# Substitutions in a nanobody against an alpha-D-phosphohexomutase domain

The target is an alpha-D-phosphohexomutase alpha/beta/alpha domain-containing protein.

Target sequence: MAPKFGTSGLRGLVTELDERCVGDHVGAFIAACQTGTGLFVGHDLRDSSPDIARMVMNAARACGLQVTDCGAVPTPALALASTSTDAAAVMITGSHIPADRNGLKFYTPNGEITKADEAAIVATLGGRA

Starting nanobody: QVQLQESGGGLVQPGGSLRLSCIASGRTIDNYELGWFRQVPGKERTFVSGIVISGGDKYYVNSVKGRFTISRDRAKNTVYLQMNSLKPEDTAVYYCAAWDDDSKDEYWGQGTQVTVSS

Folding the sequences together gives this model.
Amino acid sequence: MAPKFGTSGLRGLVTELDERCVGDHVGAFIAACQTGTGLFVGHDLRDSSPDIARMVMNAARACGLQVTDCGAVPTPALALASTSTDAAAVMITGSHIPADRNGLKFYTPNGEITKADEAAIVATLGGRA
Amino acid sequence: QVQLQESGGGLVQPGGSLRLSCIASGRTIDNYELGWFRQVPGKERTFVSGIVISGGDKYYVNSVKGRFTISRDRAKNTVYLQMNSLKPEDTAVYYCAAWDDDSKDEYWGQGTQVTVSS
């Protein structure tokens, strides 16, 4: 089953959250949304989360952003770092879903992405040929 | 409407230990993401340690791993931070925080000073 994207972020099987899929969504997020001073990246304690975080950081650096690797942090701490420094953030977390899955939550400097942000990201993904 | 009050700060020599307590009132801590932050004058508050609701996973910033331990006592509605092997770099005001993920409200204590100096 293909990963699903919405305001709650990108979620899917770990095997489907590969460098192409993660990179496409991170790139679209950066292109479509306000990212402020740079990008904070954090992750939960799932075994798959550090490698997905690496993919996110590589994609963001390829887009020219300043990237701060926060390591393992809880979602609220990452969200605070984002809003208090006028920066974007990506949180890799599976929350309650099975261990063979994971997810990415996207934050602008104003908080979690909105419906408008989602639409802009989706349009950017569809326009990338 | 949870209210948080920290205690247990003070002056300690390098290598010493302190135990911070954060007593919550108004509401049970069971429904909050919980954490400790610290702030050095002139800098932003930074994350130290946290406990998430789901699964009770405990998080630590790398600089404190192996030295600090977060815990909670649901019966006493209290969050603790046991700080061992303290270093001068740990000197800061320590804040207890709680987040309600549903309302997105955040709650903070008043802070407790920890000073590590010879």

In the starting model, the binder's CDR2 residue Tyr59 lies against target loop residues Leu45, Ala72, Val73 and Pro74. Binder Phe37, Phe47, Trp99 and Trp108 cover the adjoining helix at target Pro76, Ala77 and Leu80. Numbering is sequential along each chain, not by an antibody scheme. All structures and binding outcomes here are computed, not measured.

## Step 1: Tyr59Asn + Trp99Val

Binder Tyr59 covers the loop patch, and Trp99 in CDR3 rests on target Pro76. With both substitutions in the sequence, predicted affinity is far lower than for the starting design, the first incumbent. No reliable pose emerges. Lost aromatic surface is a likely cause, though the two effects cannot be separated.

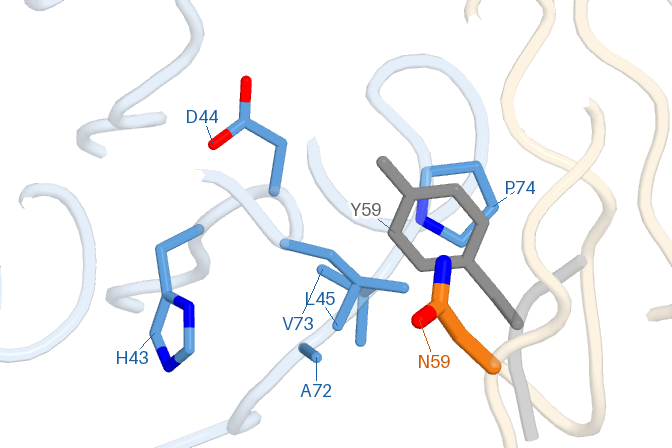
Tyr59Asn beside target Leu45 and Ala72 to Pro74, with the old side chain gray, the new one orange and target residues blue. Only one of the repeated predictions is pictured each time, with dashes for its possible hydrogen bonds; a bond that most other predictions lack is treated as absent in the text.

## Step 2: Asp57Gly + Tyr59Arg

Binder Asp57 and Tyr59, both in CDR2, share contact with target Leu45. In this model, the pair appears to leave the nanobody much worse at binding. Its placement becomes uncertain. Charged arginine may suit the largely nonpolar patch poorly, but neither substitution is isolated here.

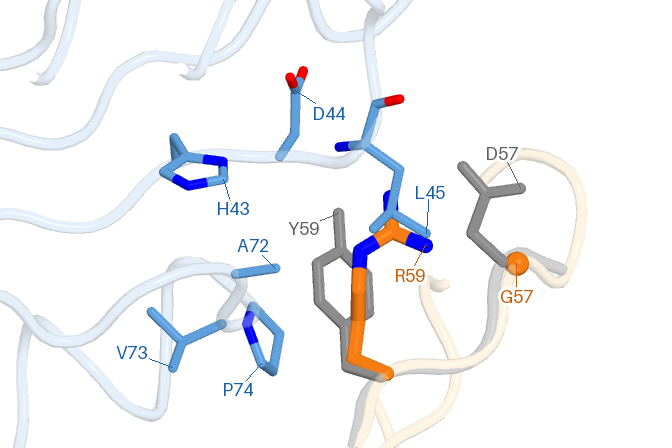
Asp57Gly + Tyr59Arg laid onto the incumbent's pose, near target Asp44, Leu45 and Pro74.

## Step 3: Asp30Ser + Lys58Thr

Binder Asp30 in CDR1 has no lasting target contact, while Lys58 in CDR2 grazes target Leu45. Computed affinity drops sharply relative to the incumbent. The variant finds no dependable pose, which such sparse original contacts do not explain.

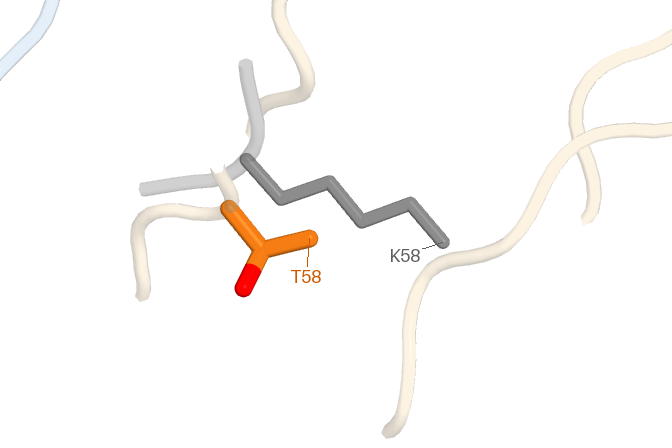
Lys58Thr, with no target residue near enough to draw.

## Step 4: Ser54Thr + Tyr59Leu

In the binder's CDR2, Ser54 makes no consistent contact, whereas Tyr59 spans target Leu45 and Ala72 to Pro74. Modelled with the target, this variant is seemingly a far weaker binder. The complex is poorly defined, and the missing ring is the more obvious suspect.

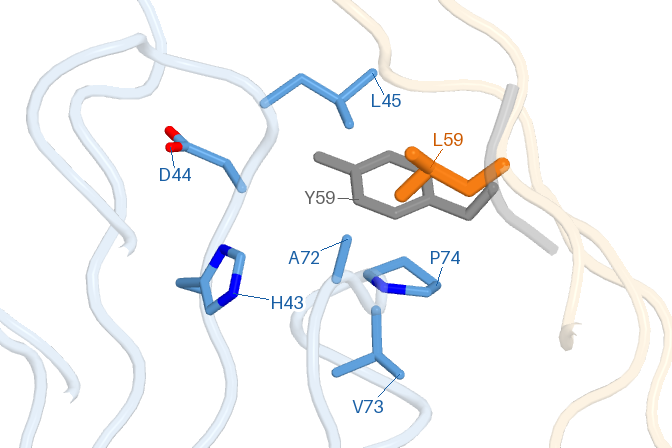
Tyr59Leu with target Leu45, Ala72, Val73 and Pro74.

## Step 5: Lys58Thr

Binder Lys58, at the edge of target Leu45, now changes alone. Once threonine is in place, expected affinity is lower. Again the pose is uncertain, for no clear reason. The loss is smaller than in step 3, suggesting that Asp30Ser adds to the damage there.

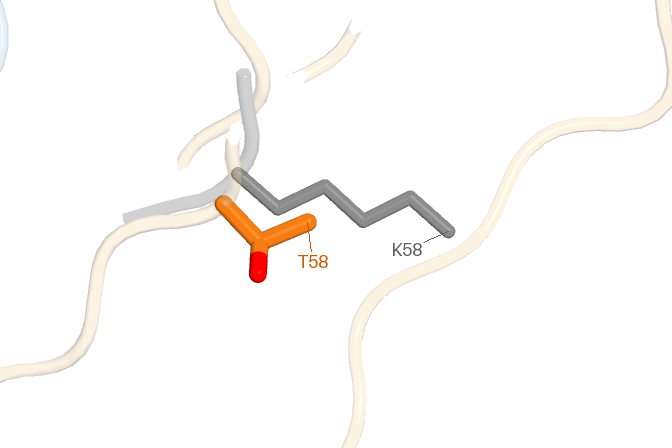
Lys58Thr in close-up, with no target residue in drawing range.

## Step 6: Lys104Asn

Binder Lys104 in CDR3 lightly touches target Glu112. The substitution appears to leave the modelled nanobody far worse at binding. No convincing pose remains. Lysine's positive charge may attract the glutamate even with little direct contact, something short, neutral asparagine cannot reproduce.

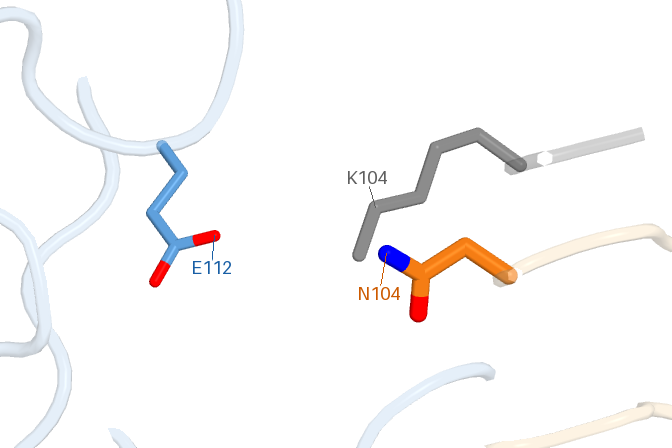
Lys104Asn beside target Glu112.

## Step 7: Ser54Gly

Binder Ser54 has no regular partner on the target. Predicted affinity roughly matches that of the incumbent, which is kept. Glycine finds no partner either, so the serine side chain seems dispensable.

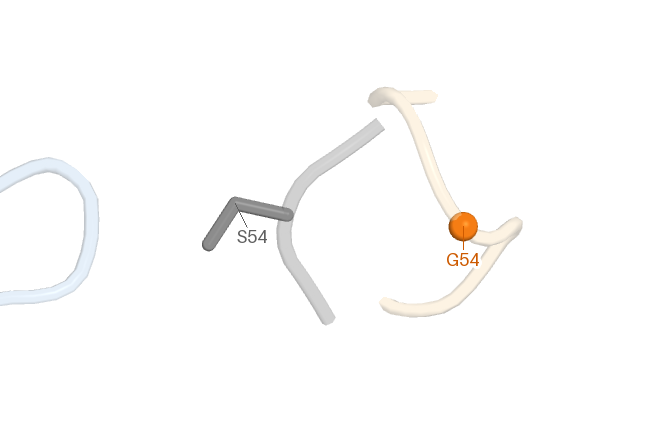
Ser54Gly, with the old binder laid onto the new pose and no target residue close enough to show.

## Step 8: Tyr59Leu

Only binder Tyr59 changes, over target Leu45 and Ala72 to Pro74. The modelled variant is seemingly a much weaker binder. It cannot be placed with confidence, so this substitution is enough to account for step 4. Leucine is hydrophobic, but probably lacks the reach and flat face this patch needs.

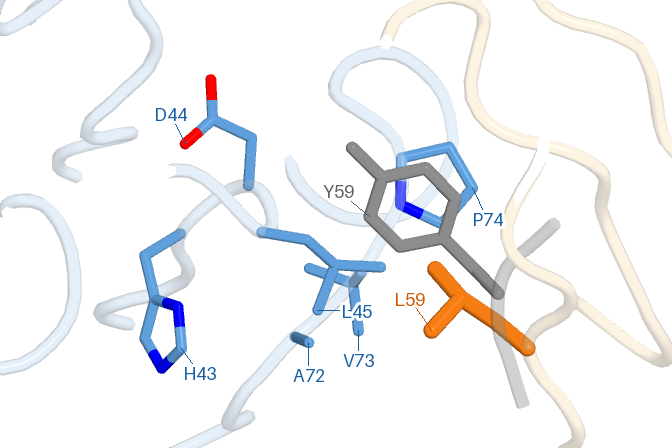
Tyr59Leu against target His43 to Leu45 and Ala72 to Pro74.

## Step 9: Asp57Gly + Asp100Asn

Binder Asp57 leans on target Leu45, while Asp100 in CDR3 has no stable contact. With both replaced, predicted affinity is far higher, and the variant becomes the incumbent. Gly57 only brushes target Leu45, and Asn100 hydrogen-bonds to target His96. The new bond may help, as may removing a carboxylate from beside a nonpolar side chain. This step cannot divide the credit.

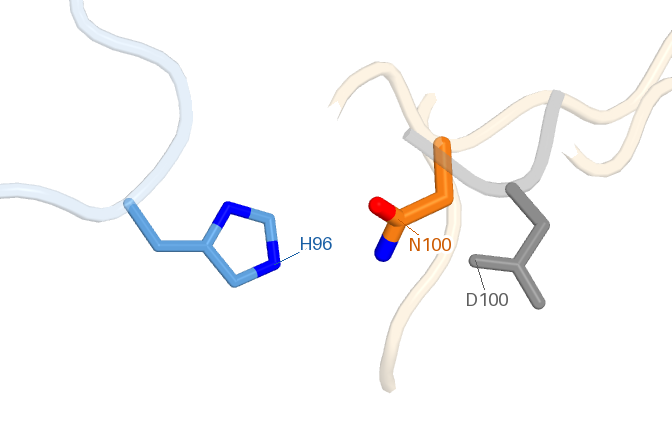
Asp100Asn near target His96, with the old binder laid onto the new pose.

## Step 10: Gly55Ser

Binder Gly55 in CDR2 makes no persistent target contact. In this model, serine appears to improve binding, and it joins Gly57 and Asn100 in the incumbent. Ser55 gains no lasting contact to explain this. It might restrict a flexible loop.

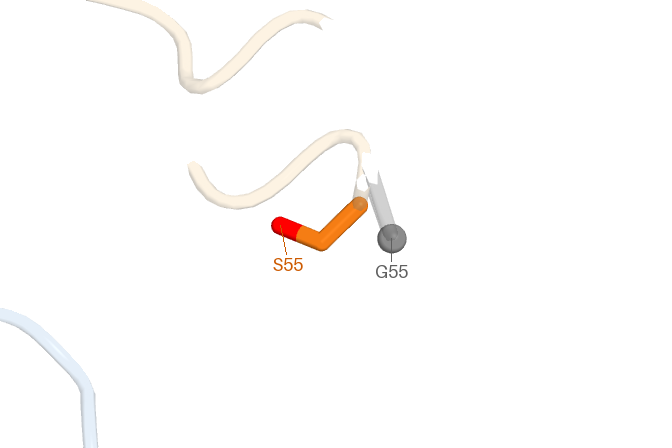
Gly55Ser, with no target residue close enough to appear.

## Step 11: Tyr59Thr

Binder Tyr59 now meets target Asp44 as well as Leu45 and Ala72 to Pro74. Computed affinity falls far below the incumbent's. Thr59 keeps only faint contact with target Leu45 and Ala72, and is probably too short to bridge the two loops.

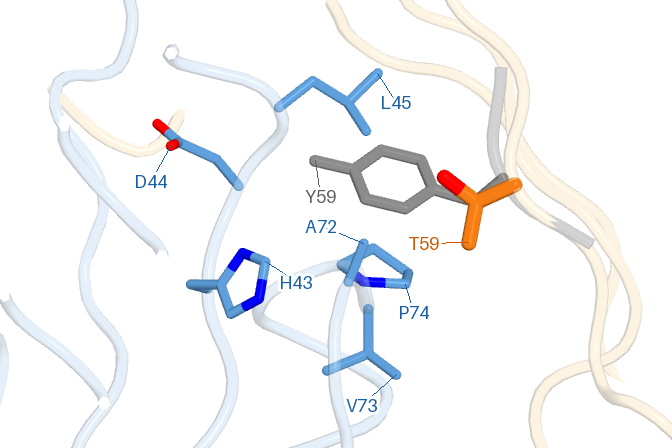
Tyr59Thr with target Asp44, Leu45 and Ala72 to Pro74.

## Step 12: Tyr59Trp

Binder Tyr59 again starts across target Asp44, Leu45 and Ala72 to Pro74. In the modelled complex, the tryptophan variant is seemingly a weaker binder. Trp59 retains these contacts except Asp44. Elsewhere, target Ser95 gains hydrogen bonds from binder Asn100 and the backbones of Asp101 and Asp102, but loses its earlier bond to Asp102. The larger ring may preserve much of the packing while shifting the fit.

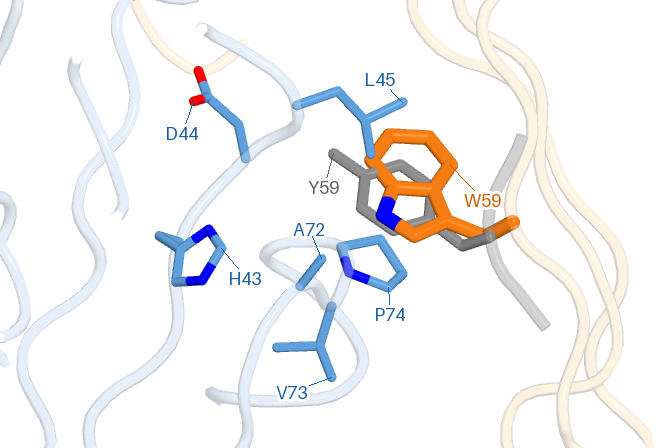
Tyr59Trp beside target Asp44, Leu45 and Ala72 to Pro74.

## Step 13: Ser54Val + Lys58Ile

In the incumbent, binder Ser54 skims target His96 and binder Lys58 skims target Leu45. After both substitutions, expected affinity is about unchanged, and the incumbent stays. Val54 and Ile58 make the same marginal contacts, so they probably bury little of their hydrophobic surface.

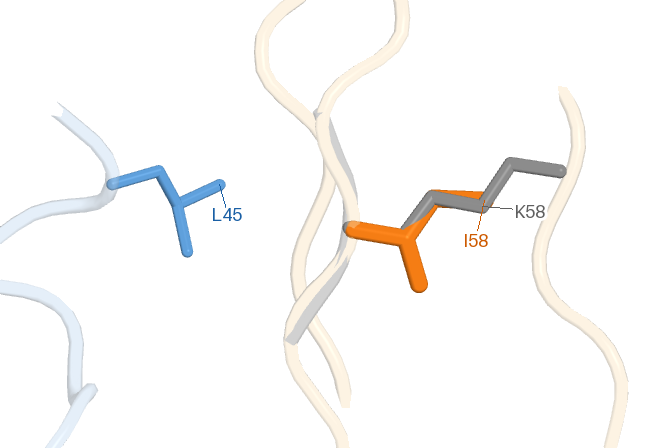
Lys58Ile near target Leu45.

## Step 14: Asp30Glu + Tyr59Arg

Binder Asp30 still lacks a regular contact, while Tyr59 covers both target loops. The pair appears to leave the nanobody far worse at binding in the model. Glu30 stays unengaged. Arg59 lies along target Leu45, Val73 and Pro74 and hydrogen-bonds to the Val73 backbone, but loses Asp44 and Ala72. That bond probably cannot replace the ring's packing, although Glu30 may share the blame.

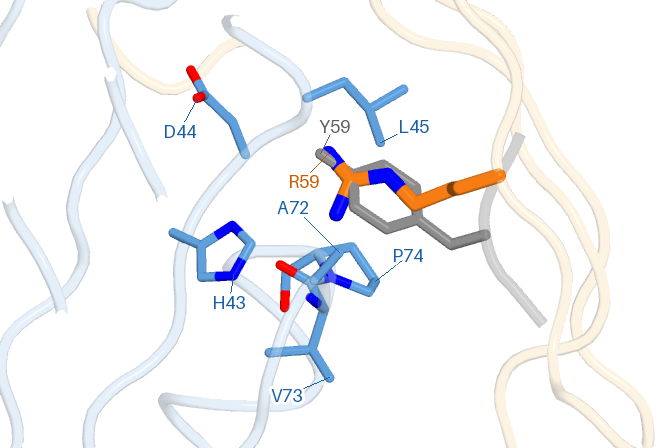
Tyr59Arg with target Leu45, Val73 and Pro74.

## Step 15: Gly57Asp

Binder Gly57, in slight contact with target Leu45, reverts to aspartate. Predicted affinity decreases relative to the incumbent, so glycine stays. Asp57 presses against Leu45 again, plausibly at the cost of partly stripping water from its charge. This isolates a benefit from Gly57 and suggests that closer contact helps only when the chemistry fits.

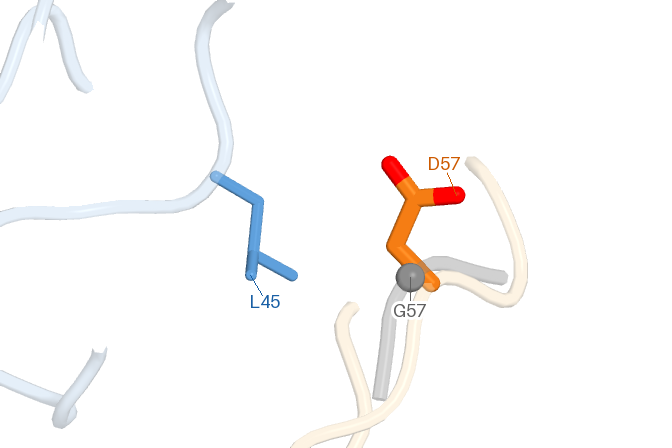
Gly57Asp beside target Leu45.

## The final design

The best design carries Gly55Ser + Asp57Gly + Asp100Asn. It is predicted to bind far better than the start, with a confidently modelled interface.

Final sequence: QVQLQESGGGLVQPGGSLRLSCIASGRTIDNYELGWFRQVPGKERTFVSGIVISSGGKYYVNSVKGRFTISRDRAKNTVYLQMNSLKPEDTAVYYCAAWNDDSKDEYWGQGTQVTVSS

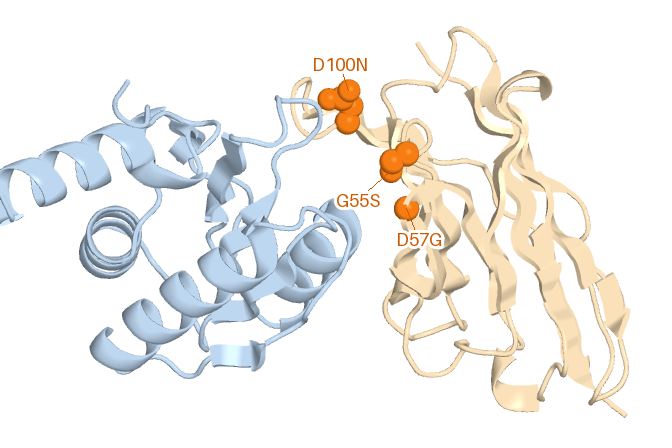
The whole final complex, with the target pale blue, the binder pale orange and side chains that differ from the start as orange spheres.

## What this target wants

The predictions favor an aromatic face over the target's nonpolar patch. Binder Tyr59 spans target Asp44, Leu45 and Ala72 to Pro74. Tryptophan serves less well there, and leucine and threonine far less well. Binder Phe37, Phe47 and Trp99 together cover target Pro74, Pro76, Ala77 and Leu80, though none is varied alone. Binder Glu44 rests against target Ser84.

CDR3 supplies the polar contacts. Binder Asp101 hydrogen-bonds to target Thr75 and Thr93, and has a backbone hydrogen bond with target Lys105. Binder Asp102 forms a salt bridge with target Arg11 and a hydrogen bond with Ser95. Binder Lys104 pairs with target Glu112, consistent with a need for positive charge there.

The models also favor glycine over aspartate at binder position 57, and serine over glycine at 55. Asn100 is carried forward, but its own contribution is untested, and its bond to target His96 is not among the final model's main contacts. Binder position 54 tolerates glycine, or valine alongside Ile58. The predictions argue against Lys58Thr, against Lys104Asn and, most consistently, against replacing Tyr59.